# Fitting a minibinder helix to an exposed strand of a DUF1893 protein

An exposed strand presents a mixed chemical problem: its backbone offers hydrogen bonds, while its side chains can be oily or charged. At this site on a DUF1893 domain-containing protein, phenylalanines lay among glutamates, beside a helix carrying an arginine. All structures and outcomes here were computed, so each shift in binding is a prediction rather than a measurement.

Target sequence: MVLDLEIAKKVLKEKNFSLVIVNSGKIIFESKNEGISDFLKAVENYGEELKGSSVADSVVGKAIAMLCRYAKVKAVYALMISEKGAEALRKGKIFFEFEEIVPAILNKKKDGICPFEKLVLNLEDEEESYKKIKEFLKSLLPEKFNGPTGI

Starting minibinder, 73 residues: NLTPKQKEGFKKVKSFAYQYRDDPKEAITLYYIEFKGYSREEAEKKANSMSKEELEKMQEEVMKGRYENLLNQ

Co-folded model of the target and the binder:
Amino acid sequence: MVLDLEIAKKVLKEKNFSLVIVNSGKIIFESKNEGISDFLKAVENYGEELKGSSVADSVVGKAIAMLCRYAKVKAVYALMISEKGAEALRKGKIFFEFEEIVPAILNKKKDGICPFEKLVLNLEDEEESYKKIKEFLKSLLPEKFNGPTGI
Amino acid sequence: NLTPKQKEGFKKVKSFAYQYRDDPKEAITLYYIEFKGYSREEAEKKANSMSKEELEKMQEEVMKGRYENLLNQ
């Protein structure tokens, strides 16, 4: 478990990925694309294989944290984590480490809160959070799922 | 000035402080293990000698990243 997280962390930092998922010593998903859409794809496509995995991600807010809880991720490393993201991981009993913690994840213009963070702000249930994130991303079709809301 | 090992160790204990927000004794025990190099037994003995108020104050310093105040403890 600690080994998987160290692998994910190292690969993220050295290869400049935005998302790396490791399980049983093997990288099972990686992406250089920022935003939540690739993590949701990993949840949809790898399901059971994410259980007990370690995730390294460049930016972790509450939305990503709730998806980690939904997928039963074991450990998370974040280059940047929000306070709401850390609290969600703590409540989910997911081990985590981070480089930097910030009050909130901002939108691309940096004049407000990321839309996905707003979406889950008051949610406590990871299954509900997953469904709402999925619905919101679907509402952005056909403009591609990583459109104006990538964080 | 922190060495690279100290910087990495402090980041780890800062993460533990957030993770064990409701358990100051465990947070500070992990601080002594990871940042000061204590054995688990020594770290627990040290944390057990501190009042709840002292533990909470030290945990807040770790969470705020005030490592210079902590290096001499």

The binder met the strand with its first helix. Its Lys14, Ser15, Phe16, Tyr18 and Gln19 covered a patch formed by target Phe95 through Phe98 and Ile101. On either side, binder Lys11 and Asp22 formed salt bridges with target Glu99 and Arg90, respectively. Each variant was made from the working design, the best so far, and compared with it.

## 1. Lys14→Glu

With Lys14→Glu in the first helix, computed binding went down sharply. The lysine had rested against target Phe98, whereas the variant could not be placed reliably. Repulsion from the strand's glutamates was a plausible cause, and the starting design stayed.

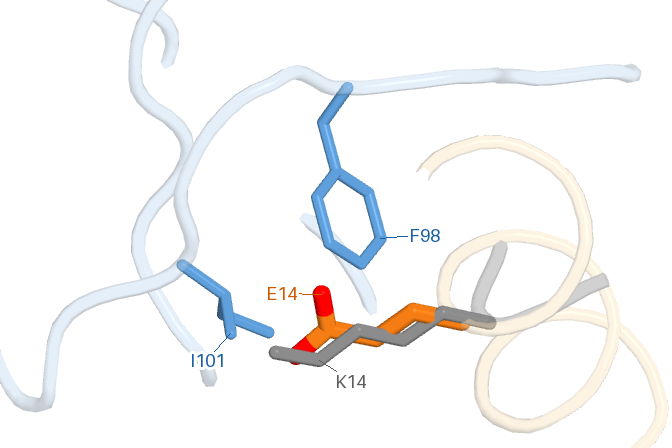
Lys14→Glu near target Phe98 and Ile101, with the old side chain gray, the new one orange and target residues blue. The close-ups each come from a single predicted structure, whose polar contacts are dashed; the text goes by what most predictions agree on, which may be fewer bonds.

## 2. Gln19→Leu

The Gln19→Leu variant was expected to be a stronger binder and became the working design. Glutamine had lain against target Phe95 and Phe96 and hydrogen-bonded to the Phe96 backbone. Leucine gave up that bond but kept the packing, suggesting that a compact nonpolar group beside the rings more than repaid the loss.

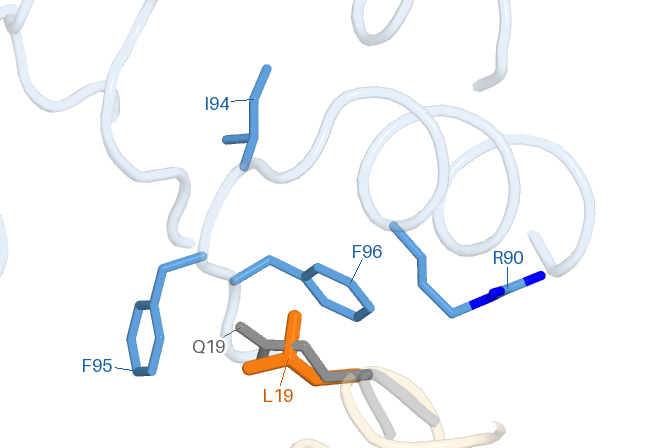
Gln19→Leu with target Arg90, Ile94, Phe95 and Phe96.

## 3. Lys11→Leu and Lys12→Ile

Lys11→Leu and Lys12→Ile, both in the first helix, sent computed binding far down and were dropped. Lys11 had paired with target Glu99, while Lys12 only grazed target Glu97. No dependable complex emerged, perhaps because positive charge had been stripped from beside these acids.

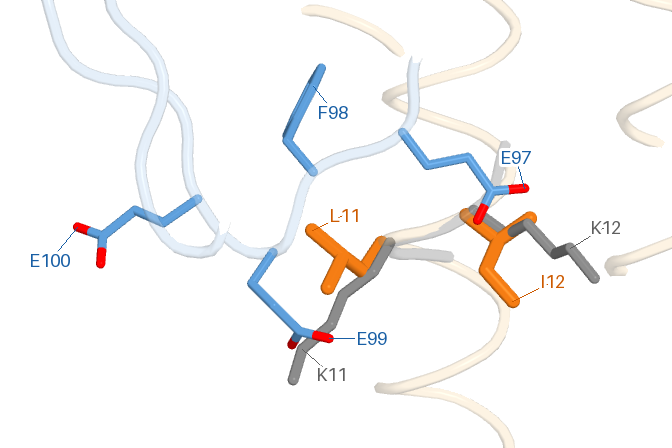
Lys11→Leu and Lys12→Ile, overlaid on the earlier pose beside target Glu97, Phe98, Glu99 and Glu100.

## 4. Lys14→Trp and Ser15→Leu

Combining Lys14→Trp with Ser15→Leu was expected to give a much weaker binder, and neither was kept. Both original residues had touched target Phe98, with serine also bonding to its backbone. The variant's placement was uncertain; added bulk or the missing hydroxyl could have been responsible.

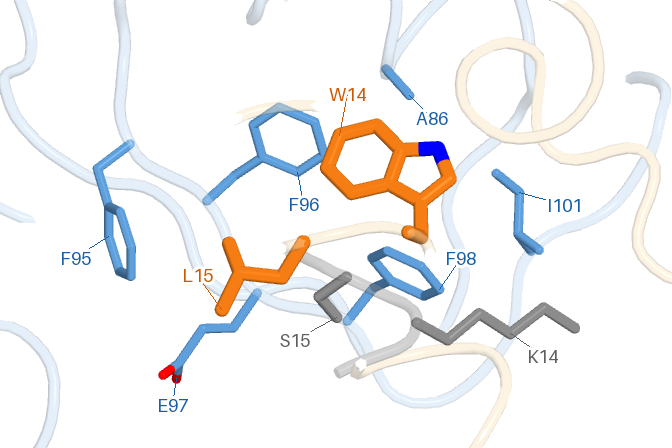
Lys14→Trp and Ser15→Leu with target Phe96, Glu97, Phe98 and Ile101.

## 5. Tyr18→Ile and Leu19→Ile

After Tyr18→Ile and Leu19→Ile, computed binding fell steeply, so the working design stood. Tyrosine had covered target Phe96, Phe98 and Ile101, and leucine had met target Phe95 and Phe96. No convincing arrangement replaced this. Isoleucine is hydrophobic too, but branches close to the backbone and may have had the wrong shape.

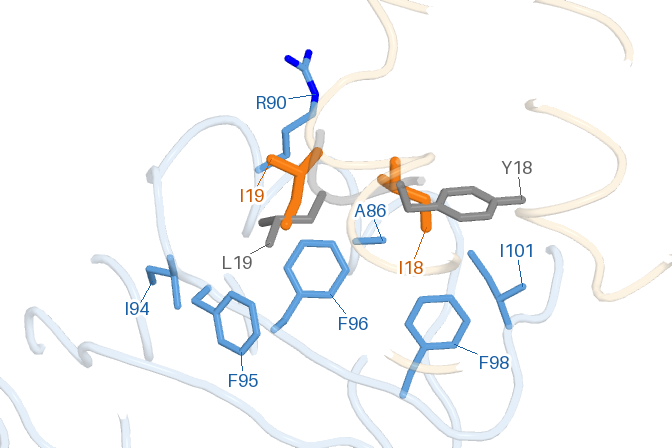
Tyr18→Ile and Leu19→Ile with target Phe95, Phe96, Phe98 and Ile101.

## 6. Lys12→His and Arg21→Glu

The variant carrying Lys12→His and, in the loop after the first helix, Arg21→Glu was expected to bind far more weakly and was discarded. The old residues had merely brushed target Glu97 and Arg90, respectively. Such light contacts did not explain why no clear binding mode remained, although the more negative charge may have mattered.

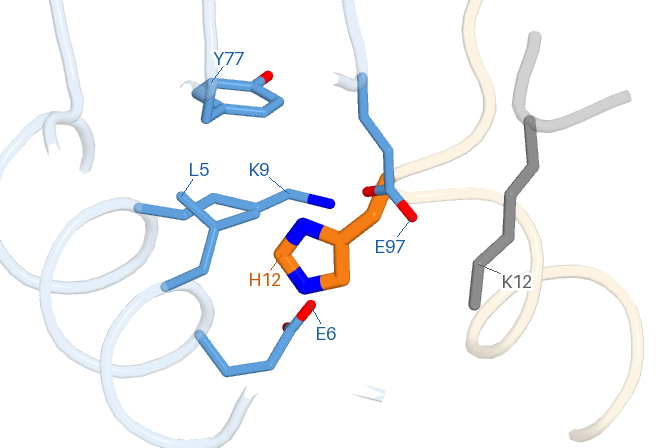
Lys12→His, overlaid on the earlier pose near target Lys9, Tyr77 and Glu97.

## 7. Leu19→Trp

Leu19→Trp alone drove computed binding down a long way, and leucine stayed. Its fit against target Phe95 and Phe96 gave way to an unresolved interface. The large, rigid indole was probably hard to accommodate here.

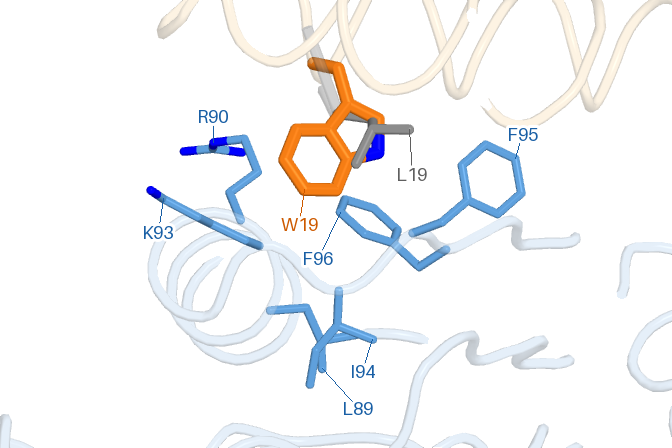
Leu19→Trp with target Arg90, Ile94, Phe95 and Phe96.

## 8. Ser15→Phe

A much weaker binder was expected from Ser15→Phe, which was not retained. Serine had sat against target Glu97 and Phe98, bonded to the latter's backbone. With phenylalanine, the binder found no reliable position, suggesting that this close approach did not suit a bulky ring with no hydrogen-bonding group.

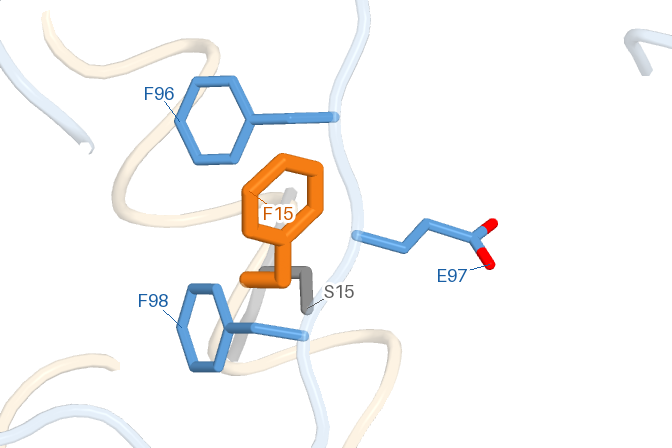
Ser15→Phe, overlaid on the earlier pose beside target Phe96, Glu97 and Phe98.

## 9. Leu19→Arg and Arg21→Gln

Computed binding went down heavily with Leu19→Arg and Arg21→Gln, and both were set aside. Arg19 still lay against target Phe95 and Phe96, and Gln21 made fuller contact with target Arg90, but binder Phe16 left target Phe95. Placing a charge against the aromatic patch may have been costly, though its effect was not isolated.

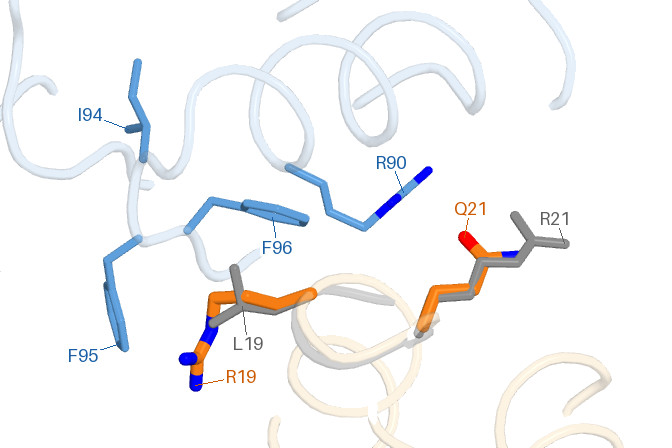
Leu19→Arg and Arg21→Gln with target Arg90, Ile94, Phe95 and Phe96.

## 10. Lys11→Arg and Ser15→Asn

With Lys11→Arg and Ser15→Asn, computed binding went up, and both entered the working design. Arginine preserved the salt bridge to target Glu99, packed against it and added a hydrogen bond to the target Phe98 backbone. Asparagine kept serine's contacts, including the backbone bond.

Arginine's broad guanidinium group may have helped by serving both acid and backbone, but the credit belonged to the pair. Arg11 also came near the like-charged target Lys9. Elsewhere, binder Glu8 moved clear of target Glu99, while binder Lys14 and Phe16 lost their contacts with target Phe98 and Phe95.

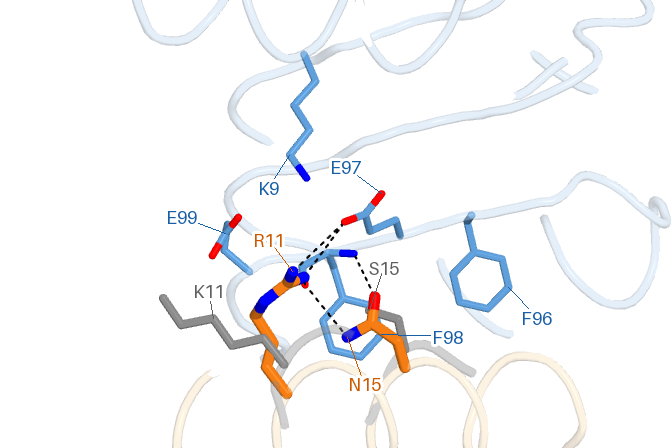
Lys11→Arg and Ser15→Asn with target Lys9, Glu97, Phe98 and Glu99.

## 11. Leu19→Gln and Arg21→Leu

Leu19→Gln together with Arg21→Leu was expected to make a far weaker binder and went no further. Leu19 had covered target Phe95 and Phe96, and Arg21 by now leaned on target Arg90. The variant had no trustworthy bound structure. This agreed with the earlier preference for leucine at 19, though the loop change may have contributed.

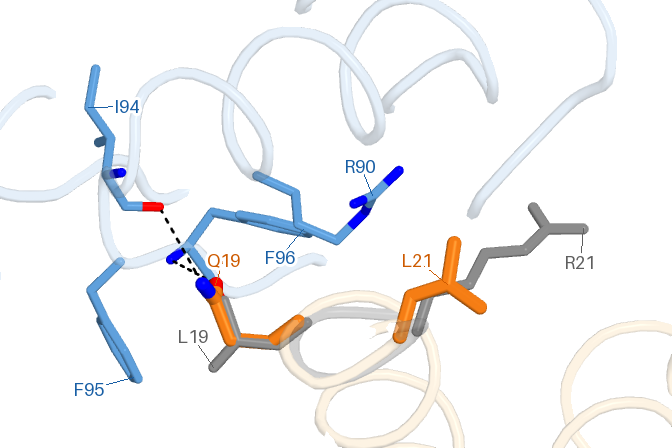
Leu19→Gln and Arg21→Leu with target Arg90, Ile94, Phe95 and Phe96.

## 12. Arg11→Met and Asp22→Glu

Arg11→Met and the loop change Asp22→Glu lowered computed binding greatly, leaving the working design as it was. The original residues had formed salt bridges with target Glu99 and Arg90. Methionine lacks the charge, and glutamate holds its own farther out; either might explain why the complex became uncertain.

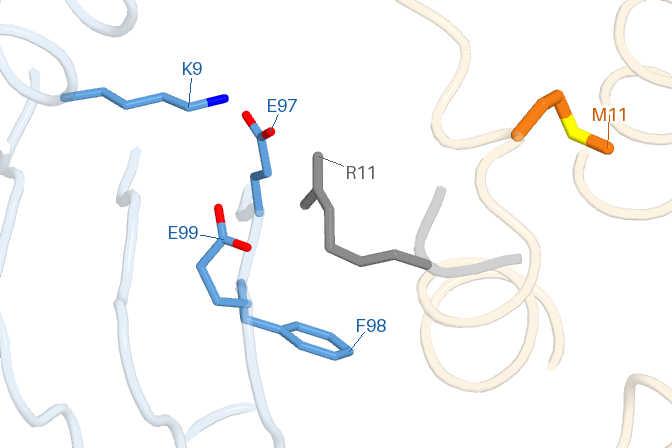
Arg11→Met, overlaid on the earlier pose near target Lys9, Glu97, Phe98 and Glu99.

## 13. Asp22→Ala

On its own, Asp22→Ala was expected to yield a much weaker binder, so aspartate remained. Alanine touched target Arg90 without a salt bridge, and the binder shifted. Its Leu19 left target Phe95 and Phe96, and its Asn15 left target Glu97.

Binder Arg11 gained packing against target Phe98 and binder Lys14 bonded to the target Glu99 backbone, while binder Glu8 approached the like-charged target Glu6. Aspartate seemed to help hold this design in register.

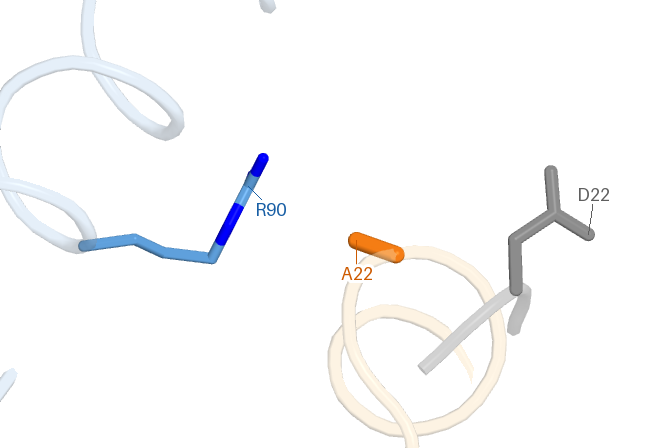
Asp22→Ala beside target Arg90, with the old binder overlaid on the new pose.

## 14. Tyr18→Trp and Arg21→Pro

The variant with Tyr18→Trp and Arg21→Pro was expected to be a stronger binder and was carried forward. Tryptophan kept tyrosine's contacts with target Phe96, Phe98 and Ile101 and also reached Glu83. Proline, like arginine, rested on target Arg90. Binder Lys14 settled against target Phe98 and Ile101.

The wider ring, a stiffer loop or both may have helped. The gain came although binder Glu8 again neared target Glu99 and binder Asp22 lost its salt bridge to target Arg90, so that bridge was evidently dispensable in this setting.

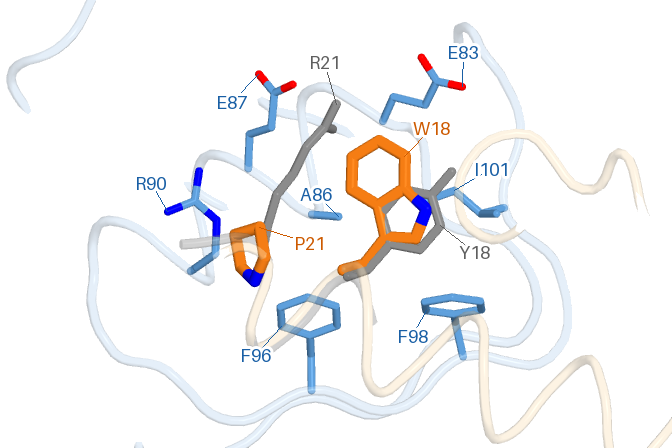
Tyr18→Trp and Arg21→Pro with target Glu83, Arg90, Phe96, Phe98 and Ile101.

## 15. Lys14→Arg and Asn15→Met

Computed binding went down with Lys14→Arg and Asn15→Met, and neither was adopted. Arginine only skimmed target Phe98 and Ile101, where lysine had packed. Asn15 had by now bonded to the backbone at target Phe96 and Phe98; methionine lay against target Glu97 and Phe98 without those bonds. Either loss could have accounted for the decline.

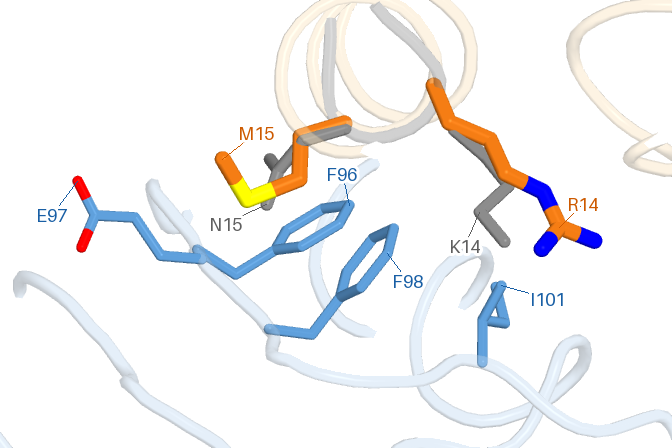
Lys14→Arg and Asn15→Met with target Phe96, Glu97, Phe98 and Ile101.

## 16. Lys14→Tyr and Phe35→Tyr

Lys14→Tyr, paired with Phe35→Tyr in the second helix, was expected to produce a far weaker binder and was dropped. No credible docking remained. Lys14 had lain across target Phe98 and Ile101, whereas Phe35 had no consistent target contact. That made position 14 the likelier cause, without excluding an effect on the binder's fold.

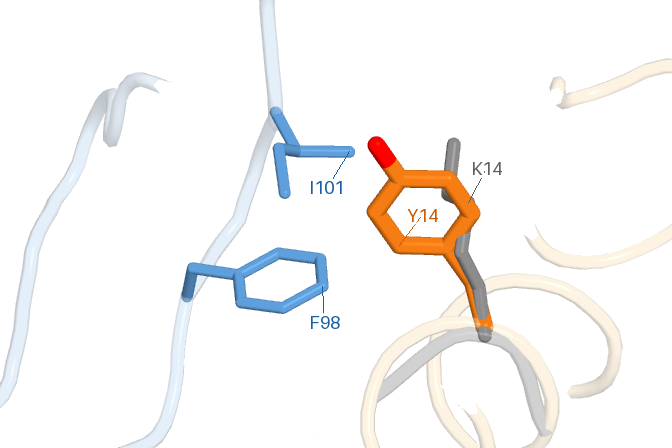
Lys14→Tyr, overlaid on the earlier pose beside target Phe98 and Ile101.

## 17. Arg11→Ser and Asn15→Thr

Following Arg11→Ser and Asn15→Thr, computed binding plunged, and the working design held. Arg11, now paired with target Glu97, had joined Asn15 in bonding to the strand backbone. The replacements left the interface poorly defined. Both were polar, but they may have lacked the necessary reach or geometry.

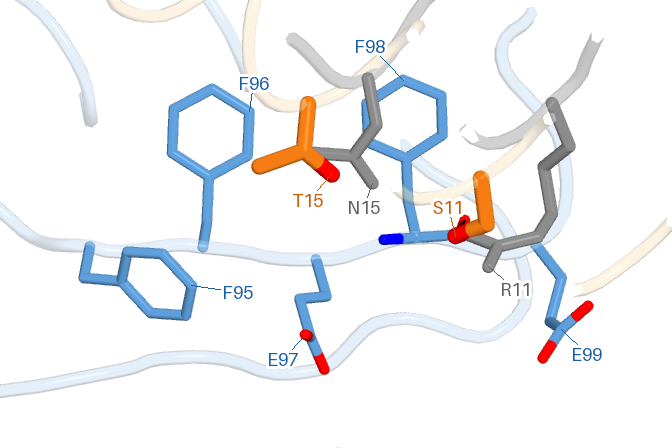
Arg11→Ser and Asn15→Thr with target Phe96, Glu97, Phe98 and Glu99.

## 18. Trp18→Tyr and Leu19→Gln

Trp18→Tyr and Leu19→Gln restored the starting residues; the result was expected to be a weaker binder and was not kept. Tyrosine hydrogen-bonded to target Glu83 in place of packing against it. Glutamine bonded to the backbone of target Ile94 and Phe96 but left Phe95.

Binder Asn15 lost its bond to target Phe96, and Lys64, in the binder's fourth helix, lost a salt bridge to target Glu83. The new hydrogen bonds apparently did not make up for what was surrendered.

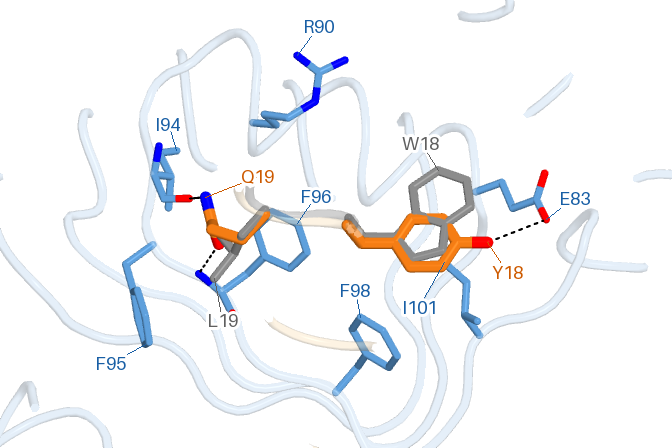
Trp18→Tyr and Leu19→Gln with target Glu83, Ile94, Phe95, Phe96 and Phe98.

## 19. Arg11→Trp and Pro21→Ser

With Arg11→Trp and Pro21→Ser, computed binding went down sharply, and both were rejected. Arginine had engaged target Glu97, Phe98 and Glu99, and proline had met target Arg90. The variant could not be positioned with confidence, possibly owing to the lost charge or a looser loop.

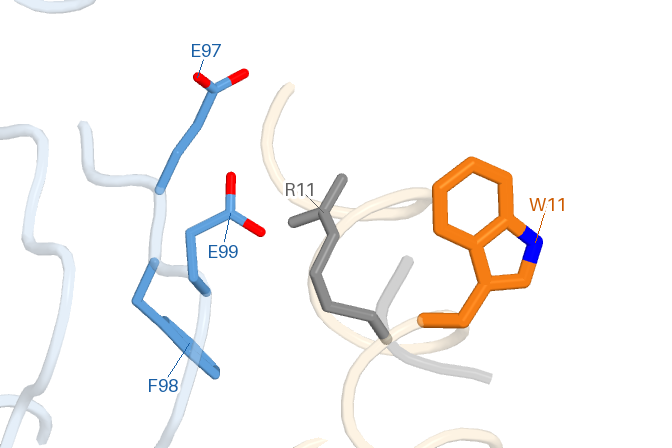
Arg11→Trp with target Glu97, Phe98 and Glu99.

## The final design and what the site favored

The best design was variant 14, carrying Lys11→Arg, Ser15→Asn, Tyr18→Trp, Gln19→Leu and Arg21→Pro. Its interface was confidently modelled, and it was expected to be a much stronger binder than the start.

Final sequence: NLTPKQKEGFRKVKNFAWLYPDDPKEAITLYYIEFKGYSREEAEKKANSMSKEELEKMQEEVMKGRYENLLNQ

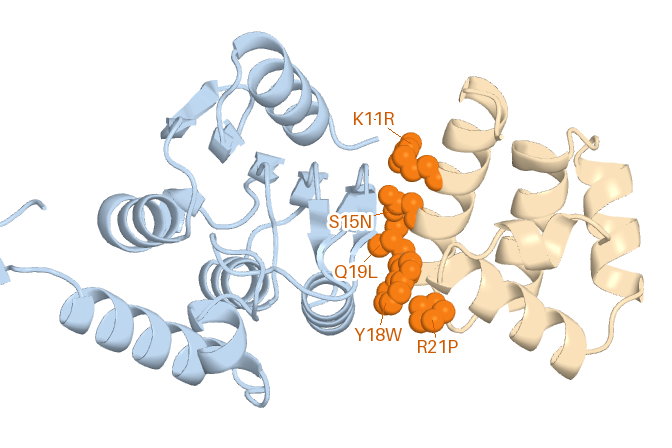
The final complex, with the target pale blue, the binder pale orange and side chains that differ from the start as orange spheres.

The predictions favored a helix that bonded to the target's strand backbone while covering its aromatic side chains. On the binder, Arg11 offered a long, positive group to target Glu97 and the Phe98 backbone, and Asn15 offered a compact amide to the backbone at Phe96 and Phe98. The cover came from a broad aromatic at binder position 18, a flexible lysine at 14 and a medium-sized nonpolar leucine at 19. At the edges, binder Pro21 met target Arg90 and binder Lys64 paired with target Glu83. Only leucine's benefit was isolated; the other gains came in pairs.

The predictions disfavored an acid at binder position 14, a bulky ring at 15 or 19, and alanine in place of Asp22. Paired changes also argued, less directly, against removing the positive charge at 11 or trading the packing at 18 and 19 for extra hydrogen bonds.